Client: The target is an AlpA family phage regulatory protein from Deefgea: MRNYSDLQSGNNTAPASPWLTMGELTQRFKVTRASVYRWIANESFPAPVKFGRAARFEVAAVTAWEAKKIGGAQ

The starting antibody Fv, numbered sequentially along each chain, is: VH: EVKLLESGGGLVQPGGSQKLSCAASGFFLSEYRLSWVRQAPGKGLEWIGEIMPDDDTTNYTPSLKDKFIISRDNAKNTLYLQMSKVRSEDTALYYCARVFLGAMVYWGQGTTLTVSS VL: DIVMTQAAFSNPVTLGTSASISCRSSKSLLSSNGLTNLYWYLQKPGQSPQLLIYQVSKRFSGVPDRFSSSGSGTDFTLRISRVEAEDVGVYYCAQGLEYPTTFGGGTKLEIK

Predicted structure:
Amino acid sequence: MRNYSDLQSGNNTAPASPWLTMGELTQRFKVTRASVYRWIANESFPAPVKFGRAARFEVAAVTAWEAKKIGGAQ
Amino acid sequence: EVKLLESGGGLVQPGGSQKLSCAASGFFLSEYRLSWVRQAPGKGLEWIGEIMPDDDTTNYTPSLKDKFIISRDNAKNTLYLQMSKVRSEDTALYYCARVFLGAMVYWGQGTTLTVSS
Amino acid sequence: DIVMTQAAFSNPVTLGTSASISCRSSKSLLSSNGLTNLYWYLQKPGQSPQLLIYQVSKRFSGVPDRFSSSGSGTDFTLRISRVEAEDVGVYYCAQGLEYPTTFGGGTKLEIK
């Protein structure tokens, strides 16, 4: 598993980043961190992957979850 | 199933106050972004404002900010729109909507406020 | 405020043919996160608005695939192939990039 320190070794970006931060999620959804943690606990929101101390969320997994939630919000 | 039901409309005199309700079922209202939208007779849609999940932060269309207050009662699972100093141009059908990804995904049937001249 | 502009009426169409509805924003709707915050709603006569399209091109669950939407930046188009009588109503675009959320003036689908 590639850790976060490899991403900070001086490269701007090797491949396009497939990752979102918690801050980017709260801006994306216009919710608080509490909402995201509730989704992780109760609604199968993708769990973060740790890179050292940093938690990151896979864009593809988040996008798949979004489609499910908007279409299945019964 | 997700349902939203607005109520509390009716006839009100200019300068008066009115409180509209939006009863939610099928979900916990505290967990979702919710918006109020109105539609004057024969006109388009106008966003009034919204309330955020968890901390209840609100945002409003600037021209309406001092006239309208959005709140909710989580025990009753009900969203409110408190209106003050109403004028004839506030005559409209008022909708509540549940928001996800910036989309107003579920809408109520609306409740009509009529401000008499 | 971001102004959303639509013509009040579509070009009239015959049932079973295609219709296009344009929407223009006064500012690019591309967010820093790479998503474009453009939405389409339909209000059928006597009904509440219903979501059709979110984030430019994503169809809401249950919306027929004859509805599609494209565009970028400031210019967006909703296309309806094989228009049916049930498609009659007013189509609104909306932006979710900045507060206040704003709607276009609505475009009434006109059938010959």
């Amino acid at each position: 598993m590639r850790n976060y320190s490899d991403l900070q070794s001086g490269n701007n970006t090797a491949p396009a980043s497939p990752w979102l931060t918690m801050g980017e999620l709260t801006q994306r959804f216009k919710v608080t961190r509490a909402s995201v943690y509730r989704w992780i606990a109760n609604e199968s929101f993708p769990a973060p992957v740790k890179f050292g101390r940093a938690a990151r969320f896979e864009v593809a997994a988040v996008t798949a979850w979004e489609a499910k939630k908007i279409g299945g919000a019964q | 199933e997700v349902k939203l039901l607005e109520s509390g409309g009716g006839l009100v005199q200019p300068g008066g106050s009115q409180k509209l309700s939006c009863a939610a079922s099928g979900f916990f209202l505290s967990e979702y972004r919710l918006s109020w939208v109105r539609q004057a007779p024969g006109k388009g849609l106008e966003w009034i404002g919204e309330i955020m999940p968890d901390d209840d932060t609100t945002n409003y269309t600037p021209s309406l900010k001092d006239k309208f207050i959005i709140s909710r009662d989580n025990a009753k699972n009900t969203l409110y729109l408190q209106m003050s100093k109403v004028r004839s141009e506030d005559t409209a059908l008022y909708y509540c909507a549940r928001v996800f990804l910036g989309a107003m995904v579920y809408w109520g049937q609306g409740t009509t406020l009529t401000v008499s001249s | 405020d971001i102004v959303m502009t639509q013509a009040a009426f579509s070009n009239p169409v015959t049932l079973g043919t295609s219709a296009s509805i344009s929407c223009r924003s006064s500012k690019s709707l591309l967010s820093s996160n790479g998503l474009t915050n453009l939405y389409w709603y339909l209000q059928k006569p006597g009904q509440s608005p219903q979501l059709l399209i979110y984030q430019v091109s994503k169809r809401f669950s249950g919306v027929p695939d004859r509805f599609s939407s494209s565009g970028s930046g400031t210019d967006f188009t909703l296309r309806i192939s094989r228009v049916e009588a049930e498609d009659v109503g007013v189509y609104y675009c909306a932006q979710g990039l900045e507060y206040p959320t704003t709607f276009g003036g609505g475009t009434k689908l006109e059938i010959k």

Consultant: All structures and binding effects here are computed predictions, not laboratory measurements.

Client: Rate heavy-chain D55->S as positive, negative, or null for affinity.

Consultant: Negative, the prediction says. D55, in CDR-H2, only grazes target T32, and serine makes no lasting contact. Elsewhere, heavy-chain Y106 comes away from target A73. These small changes don't clearly explain the setback.

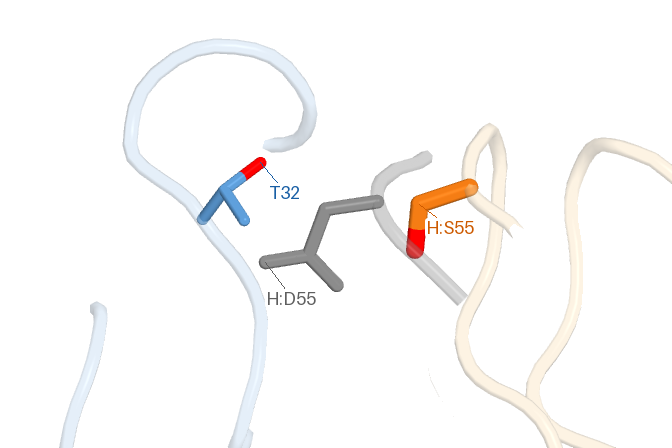
Heavy-chain D55->S is shown near target T32, with the old side chain gray, the new one orange and the target's residue blue. The close-ups each come from a single predicted structure, whose polar contacts are dashed; only those that persist from model to model count as bonds in the text.

Client: Classify heavy-chain E31->S as affinity-enhancing, affinity-reducing, or neutral.

Consultant: Affinity-reducing, as modelled. E31, in CDR-H1, lies against target R38 and forms a salt bridge with it, though it also sits near the like-charged target E43. With serine, these contacts give way to a backbone hydrogen bond to target W39. The binder shifts, and heavy-chain Y32 gains a hydrogen bond to target E43, but the new bonds apparently don't make up for the lost charge pair.

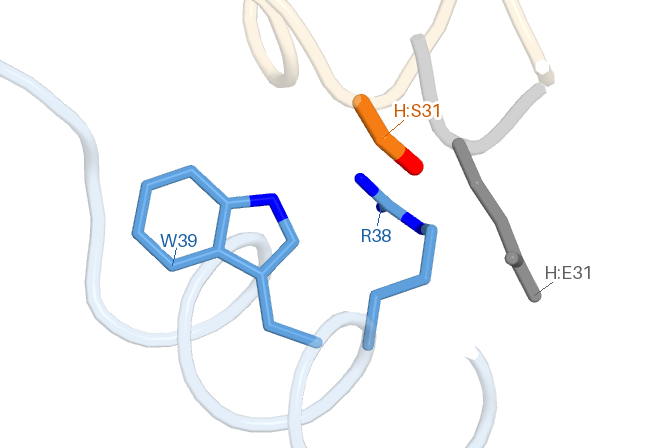
Heavy-chain E31->S is shown with target R38 and W39.

Client: Would you keep the heavy-chain F100->M variant or drop it?

Consultant: Drop it; predicted binding suffers badly. F100, in CDR-H3, nestles among target F29, W65, E66, K69 and I70. Their rings and carbon chains offer a good setting for a flat aromatic group. Methionine is hydrophobic too, but thin and flexible, and with it the binder cannot be placed reliably on the target.

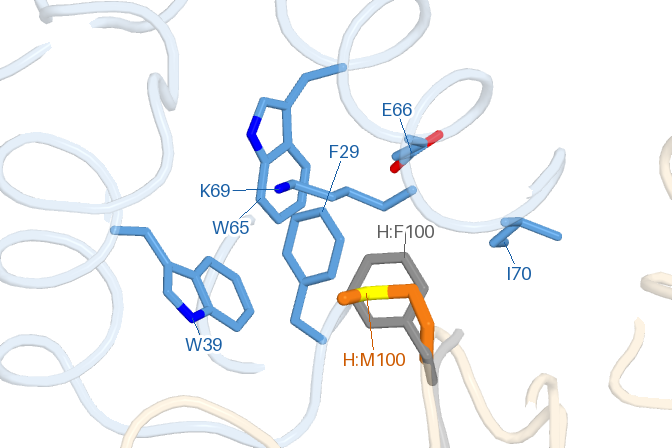
Heavy-chain F100->M is shown among target F29, W39, W65, E66, K69 and I70.

Client: Would trading the working design for the heavy-chain R33->Q variant improve binding?

Consultant: No, a large setback is predicted. R33, in CDR-H1, rests against target K30 despite their shared positive charge. Glutamine removes that repulsion but hardly reaches the lysine, and the binder moves. I infer that the long arginine's contact is worth more than its charge costs.

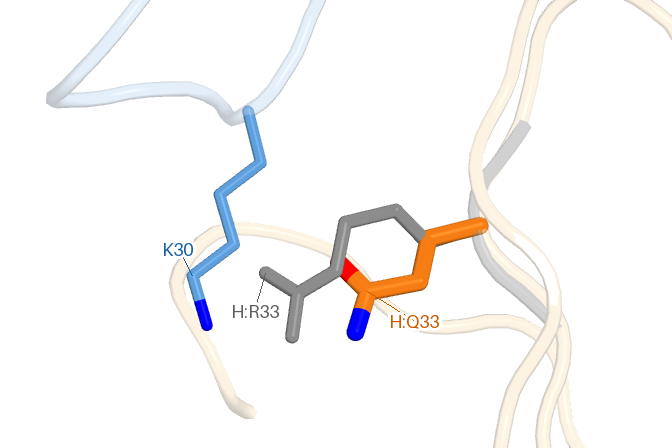
Heavy-chain R33->Q is shown by target K30, with the old binder overlaid on the new pose.

Client: Would heavy-chain F28->T likely compromise the binder's hold?

Consultant: Unlikely; the hold is expected to tighten. Neither residue at this CDR-H1 position makes a lasting target contact, so the interface doesn't explain the gain. A small polar side chain may simply suit the loop better. This variant becomes the working design.

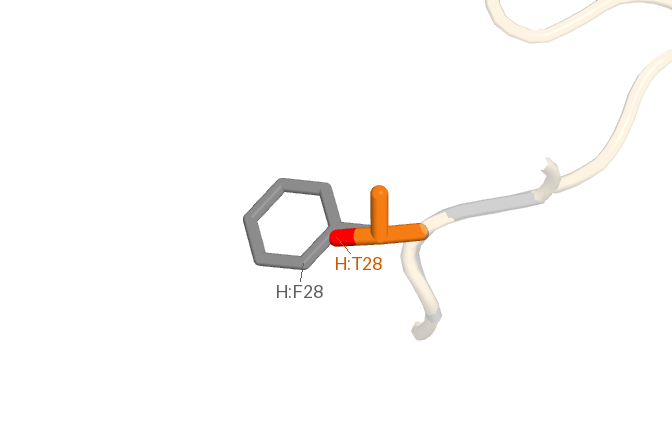
Heavy-chain F28->T is shown with the old binder overlaid on the new pose and no target residue close enough to draw.

Client: Is light-chain Y54->W positive, negative, or null for affinity?

Consultant: Negative, by prediction. This framework tyrosine leans on target I70. The larger tryptophan also reaches target E66 and A67, but heavy-chain Y32 loses its hydrogen bond to target K69. The added bulk may disturb the fit along this helix even while covering more of it.

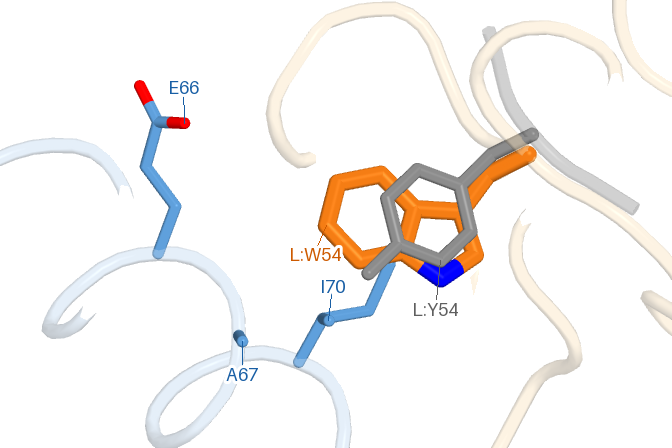
Light-chain Y54->W is shown against target E66, A67 and I70.

Client: How would you classify heavy-chain F100->V for affinity?

Consultant: Strongly affinity-reducing, as computed. In the working design, the ring touches target W39 as well as F29, W65, E66, K69 and I70. Valine yields no dependable arrangement of the complex, probably because its short, branched side chain cannot span that patch.

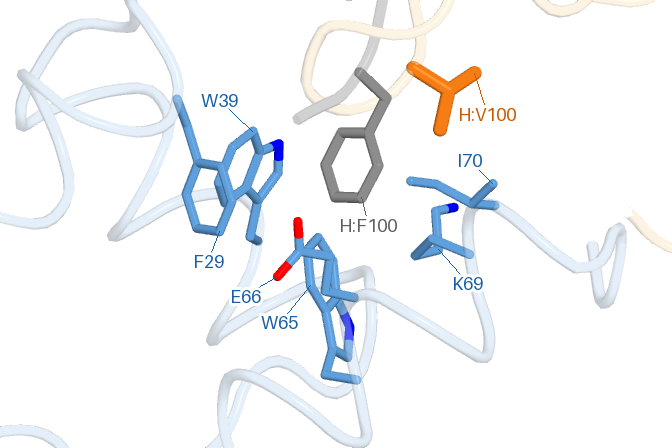
Heavy-chain F100->V is shown among target F29, W39, W65, E66, K69 and I70.

Client: And heavy-chain F100->I: keep it or drop it?

Consultant: Drop it; modelled binding falls sharply. Isoleucine offers the same patch one more carbon than valine, yet the binder's placement is again uncertain. Taken with methionine and valine, this suggests that hydrophobicity alone is insufficient and that the ring's size and shape matter.

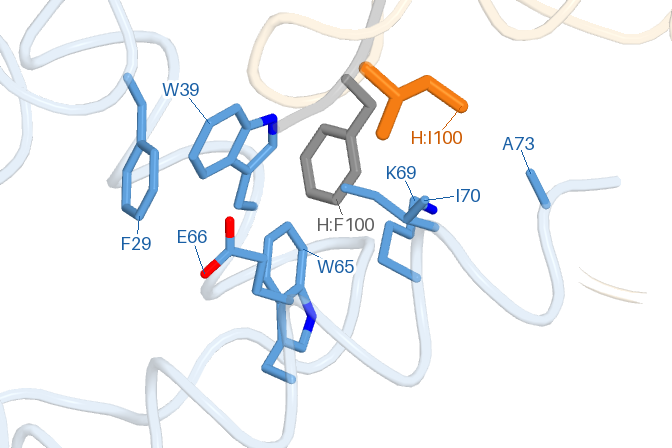
Heavy-chain F100->I is shown among target F29, W39, W65, E66, K69, I70 and A73.

Client: Would heavy-chain G26->T improve on the working design?

Consultant: No, it is a predicted setback. This CDR-H1 position has no stable target contact before or after. Heavy-chain E31 gains a backbone hydrogen bond to target R38 and heavy-chain D55 settles against target T32, but heavy-chain Y32 loses its bond to target K69. Glycine may allow a loop shape that threonine resists.

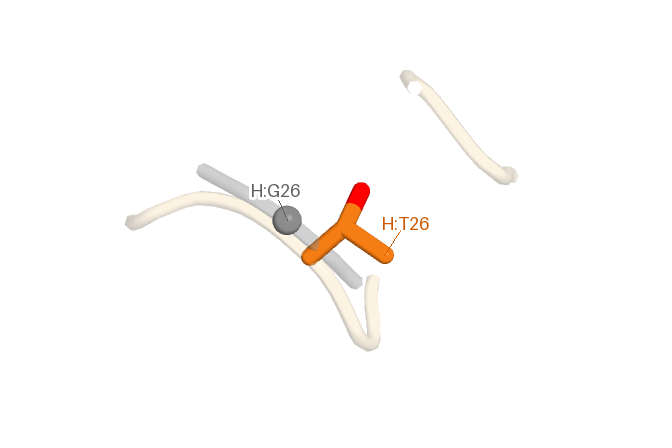
Heavy-chain G26->T is shown with no target residue close enough to draw.

Client: Is heavy-chain R33->G likely to weaken the hold?

Consultant: Yes, a weaker hold is expected. In the working design, R33 lies along target K30 and hydrogen-bonds to the backbone of target F29. Glycine does neither. The binder also shifts, and heavy-chain E31 loses its salt bridge with target R38, so the arginine may help position its neighbors.

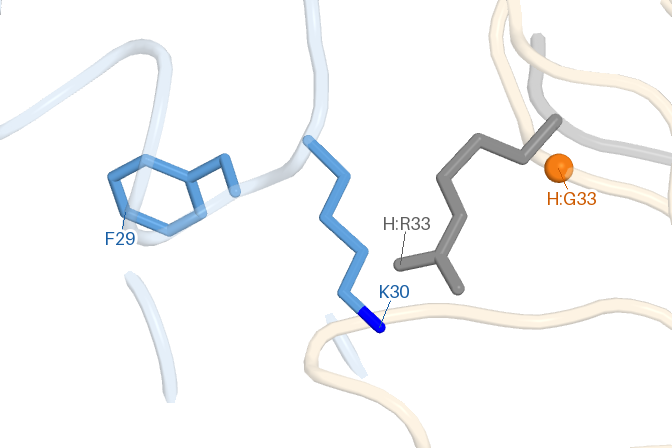
Heavy-chain R33->G is shown with target F29 and K30.

Client: How do you rate heavy-chain E31->K for affinity?

Consultant: Strongly negative, as modelled. Reversing the charge removes the salt bridge with target R38, and the lysine only brushes target E43 and Q74. The binder repositions, picking up contacts with target G71, G72 and A73. Like the serine result, this points to a preference for an acid facing the target's arginine.

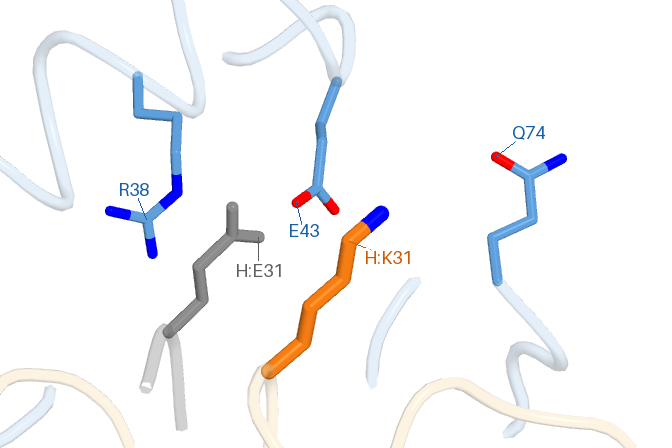
Heavy-chain E31->K is shown with target R38, E43 and Q74.

Client: Classify the variant combining heavy-chain M104->F and light-chain T101->Y.

Consultant: Affinity-enhancing, by prediction, and both swaps enter the working design. Heavy-chain position 104, in CDR-H3, makes no lasting target contact with either residue. In CDR-L3, light-chain Y101 just reaches target K30, where threonine had no stable contact. The rings might brace the binder's own loops, but the contacts explain little, and neither swap can be credited alone.

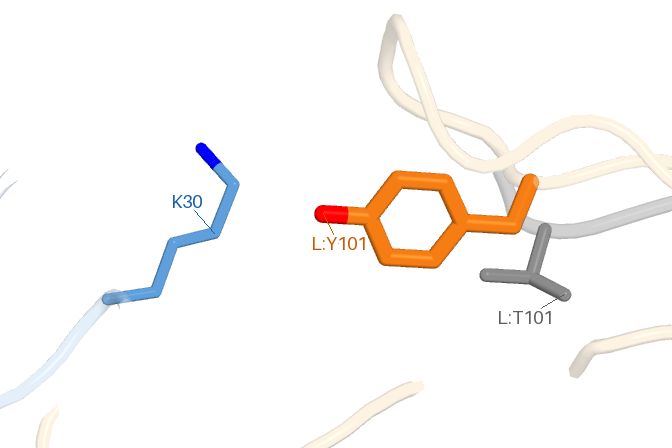
Light-chain T101->Y is shown near target K30.

Client: Would you keep or drop heavy-chain Y32->W?

Consultant: Drop it; computed binding suffers greatly. Y32, in CDR-H1, hydrogen-bonds to target K69, whereas tryptophan merely rests against that lysine. Tyrosine's hydroxyl can accept a hydrogen bond from lysine, and tryptophan has no equivalent group, which may explain the loss. A new bond from light-chain Y101 to target K30 doesn't rescue it.

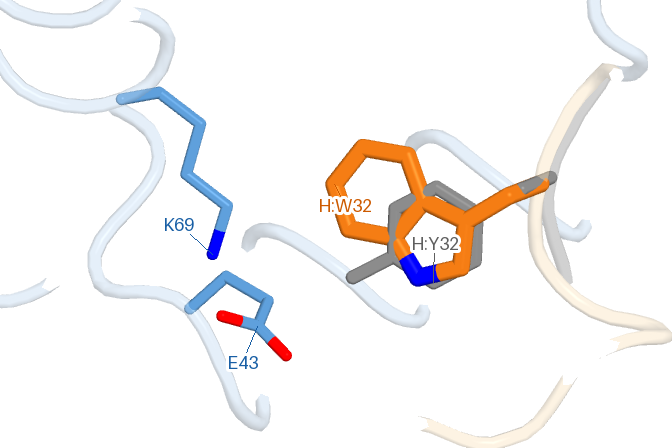
Heavy-chain Y32->W is shown with target E43 and K69.

Client: Would moving to heavy-chain P53->A plus heavy-chain T57->K be an improvement?

Consultant: No, it is predicted to be a lateral change, so the working design stays. In CDR-H2, P53 sits against target V31, while alanine only skims target T32 and S35. Position 57 has no lasting contact either way. Heavy-chain D54 also loses its hydrogen bond to target T32. Those contacts may be dispensable, or the two swaps may offset each other.

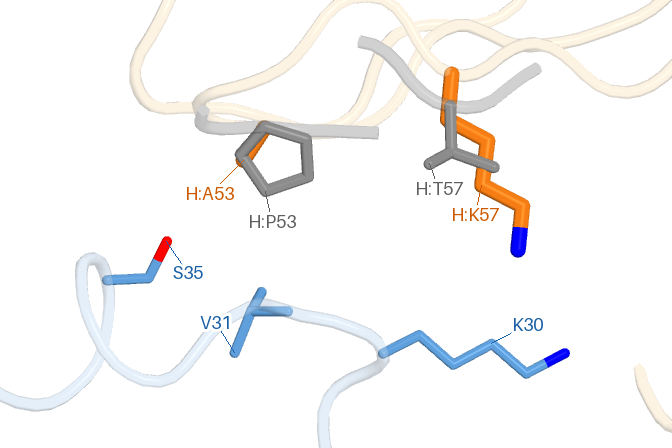
Heavy-chain P53->A and T57->K are shown with target K30, V31 and S35.

Client: Would heavy-chain E31->K together with heavy-chain R33->Q compromise the hold?

Consultant: Yes, the modelled hold weakens. The salt bridge to target R38 and the contact with target K30 both go; the new lysine barely reaches target E43, and the glutamine finds no stable partner. The binder shifts, also losing CDR-H2 contacts with target V31 and T32 and a backbone bond between light-chain G34 and target T13.

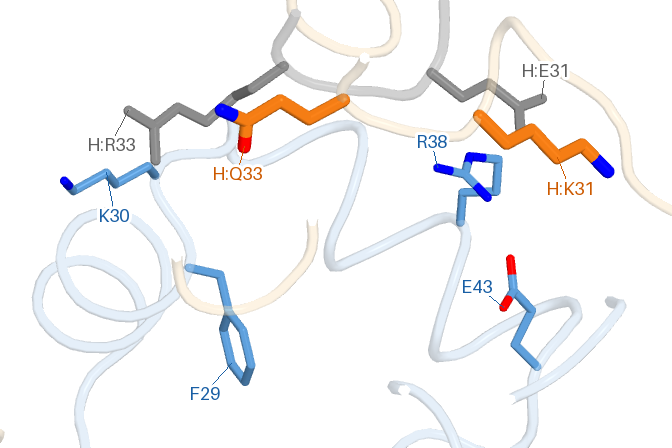
Heavy-chain E31->K and R33->Q are shown with target F29, K30, R38 and E43.

Client: Rate heavy-chain G102->H as positive, negative, or null.

Consultant: Positive for predicted affinity, and it joins the working design. Glycine at this CDR-H3 position makes no lasting contact. Histidine hydrogen-bonds to the backbone of target R28 and lies against target K30, so its polar ring seems to do two jobs. Heavy-chain R33 also regains its bond to the backbone of target F29, and light-chain Y99 settles against target K30.

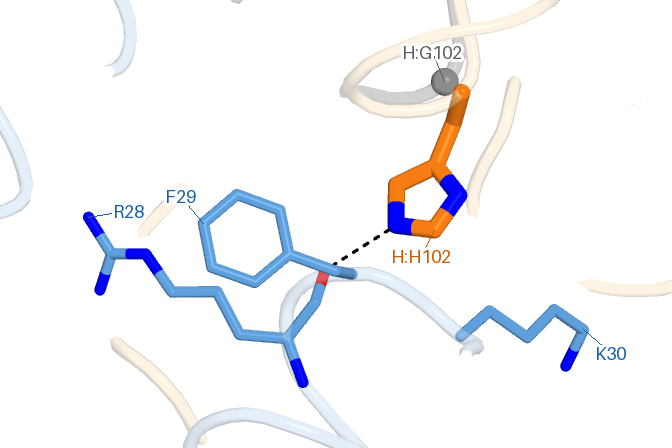
Heavy-chain G102->H is shown with target R28, F29 and K30.

Client: Is heavy-chain H102->L affinity-enhancing, affinity-reducing, or neutral?

Consultant: Sharply affinity-reducing, as computed. Leucine still touches target K30, but its side chain cannot hydrogen-bond to the backbone of target R28. The contacts that heavy-chain R33 and light-chain Y99 gained alongside histidine disappear too. Filling the space is apparently not enough without the polar ring.

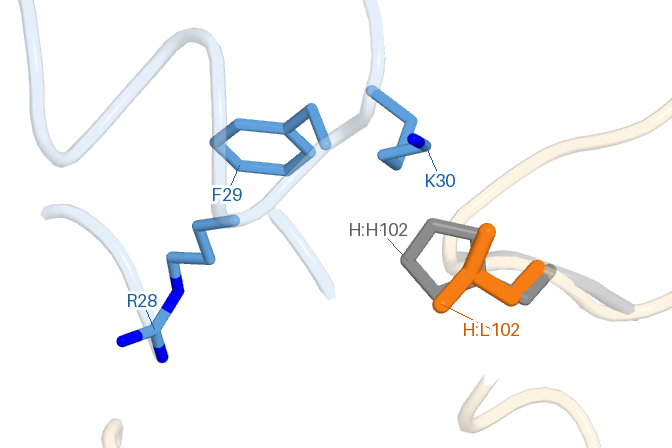
Heavy-chain H102->L is shown with target R28, F29 and K30.

Client: Would you keep the light-chain Y99->L variant or drop it?

Consultant: Either way; predicted binding hardly shifts, and the working design retains tyrosine. Y99, in CDR-L3, rests on target K30, which leucine only grazes. That lysine instead gains a salt bridge with heavy-chain E50 and a hydrogen bond with light-chain Y101, while sitting near the like-charged heavy-chain R33. The gains and losses plausibly cancel.

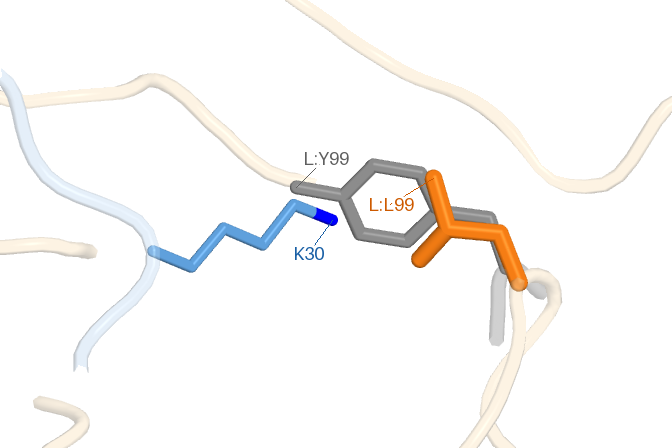
Light-chain Y99->L is shown beside target K30.

Client: Which design comes out best overall?

Consultant: The one carrying heavy-chain F28->T, G102->H and M104->F with light-chain T101->Y. It is predicted to bind far better than the start, with a confidently modelled interface. Its sequence is: VH: EVKLLESGGGLVQPGGSQKLSCAASGFTLSEYRLSWVRQAPGKGLEWIGEIMPDDDTTNYTPSLKDKFIISRDNAKNTLYLQMSKVRSEDTALYYCARVFLHAFVYWGQGTTLTVSS VL: DIVMTQAAFSNPVTLGTSASISCRSSKSLLSSNGLTNLYWYLQKPGQSPQLLIYQVSKRFSGVPDRFSSSGSGTDFTLRISRVEAEDVGVYYCAQGLEYPYTFGGGTKLEIK

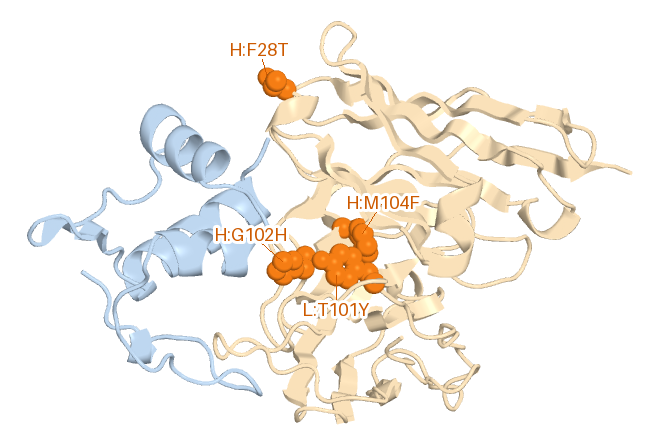
The whole final complex is shown with the target pale blue, the binder pale orange and the side chains that differ from the start as orange spheres.

Client: What does this target want from a binder?

Consultant: The predictions favor phenylalanine at heavy-chain 100, set among target F29, W39, W65, E66, K69 and I70. Around it, they favor an acid at heavy-chain 31 for target R38, tyrosine at heavy-chain 32 for target K69, and tyrosine over tryptophan at light-chain 54 against target I70. Heavy-chain R33 and H102 supply polar side chains that lie against target K30 while bonding to the nearby backbone. Heavy-chain D54 also pairs with target R38, though no swap tests it.

The predictions also favor heavy-chain G26 and T28, heavy-chain D55, and the pairing of heavy-chain F104 with light-chain Y101, for reasons that direct contacts leave unclear. In the heavy chain, they argue against replacing the ring at 100 with an aliphatic side chain, removing or reversing the charge at 31, enlarging 32 to tryptophan, shortening 33, or trading the hydrogen bond at 102 for purely hydrophobic contact.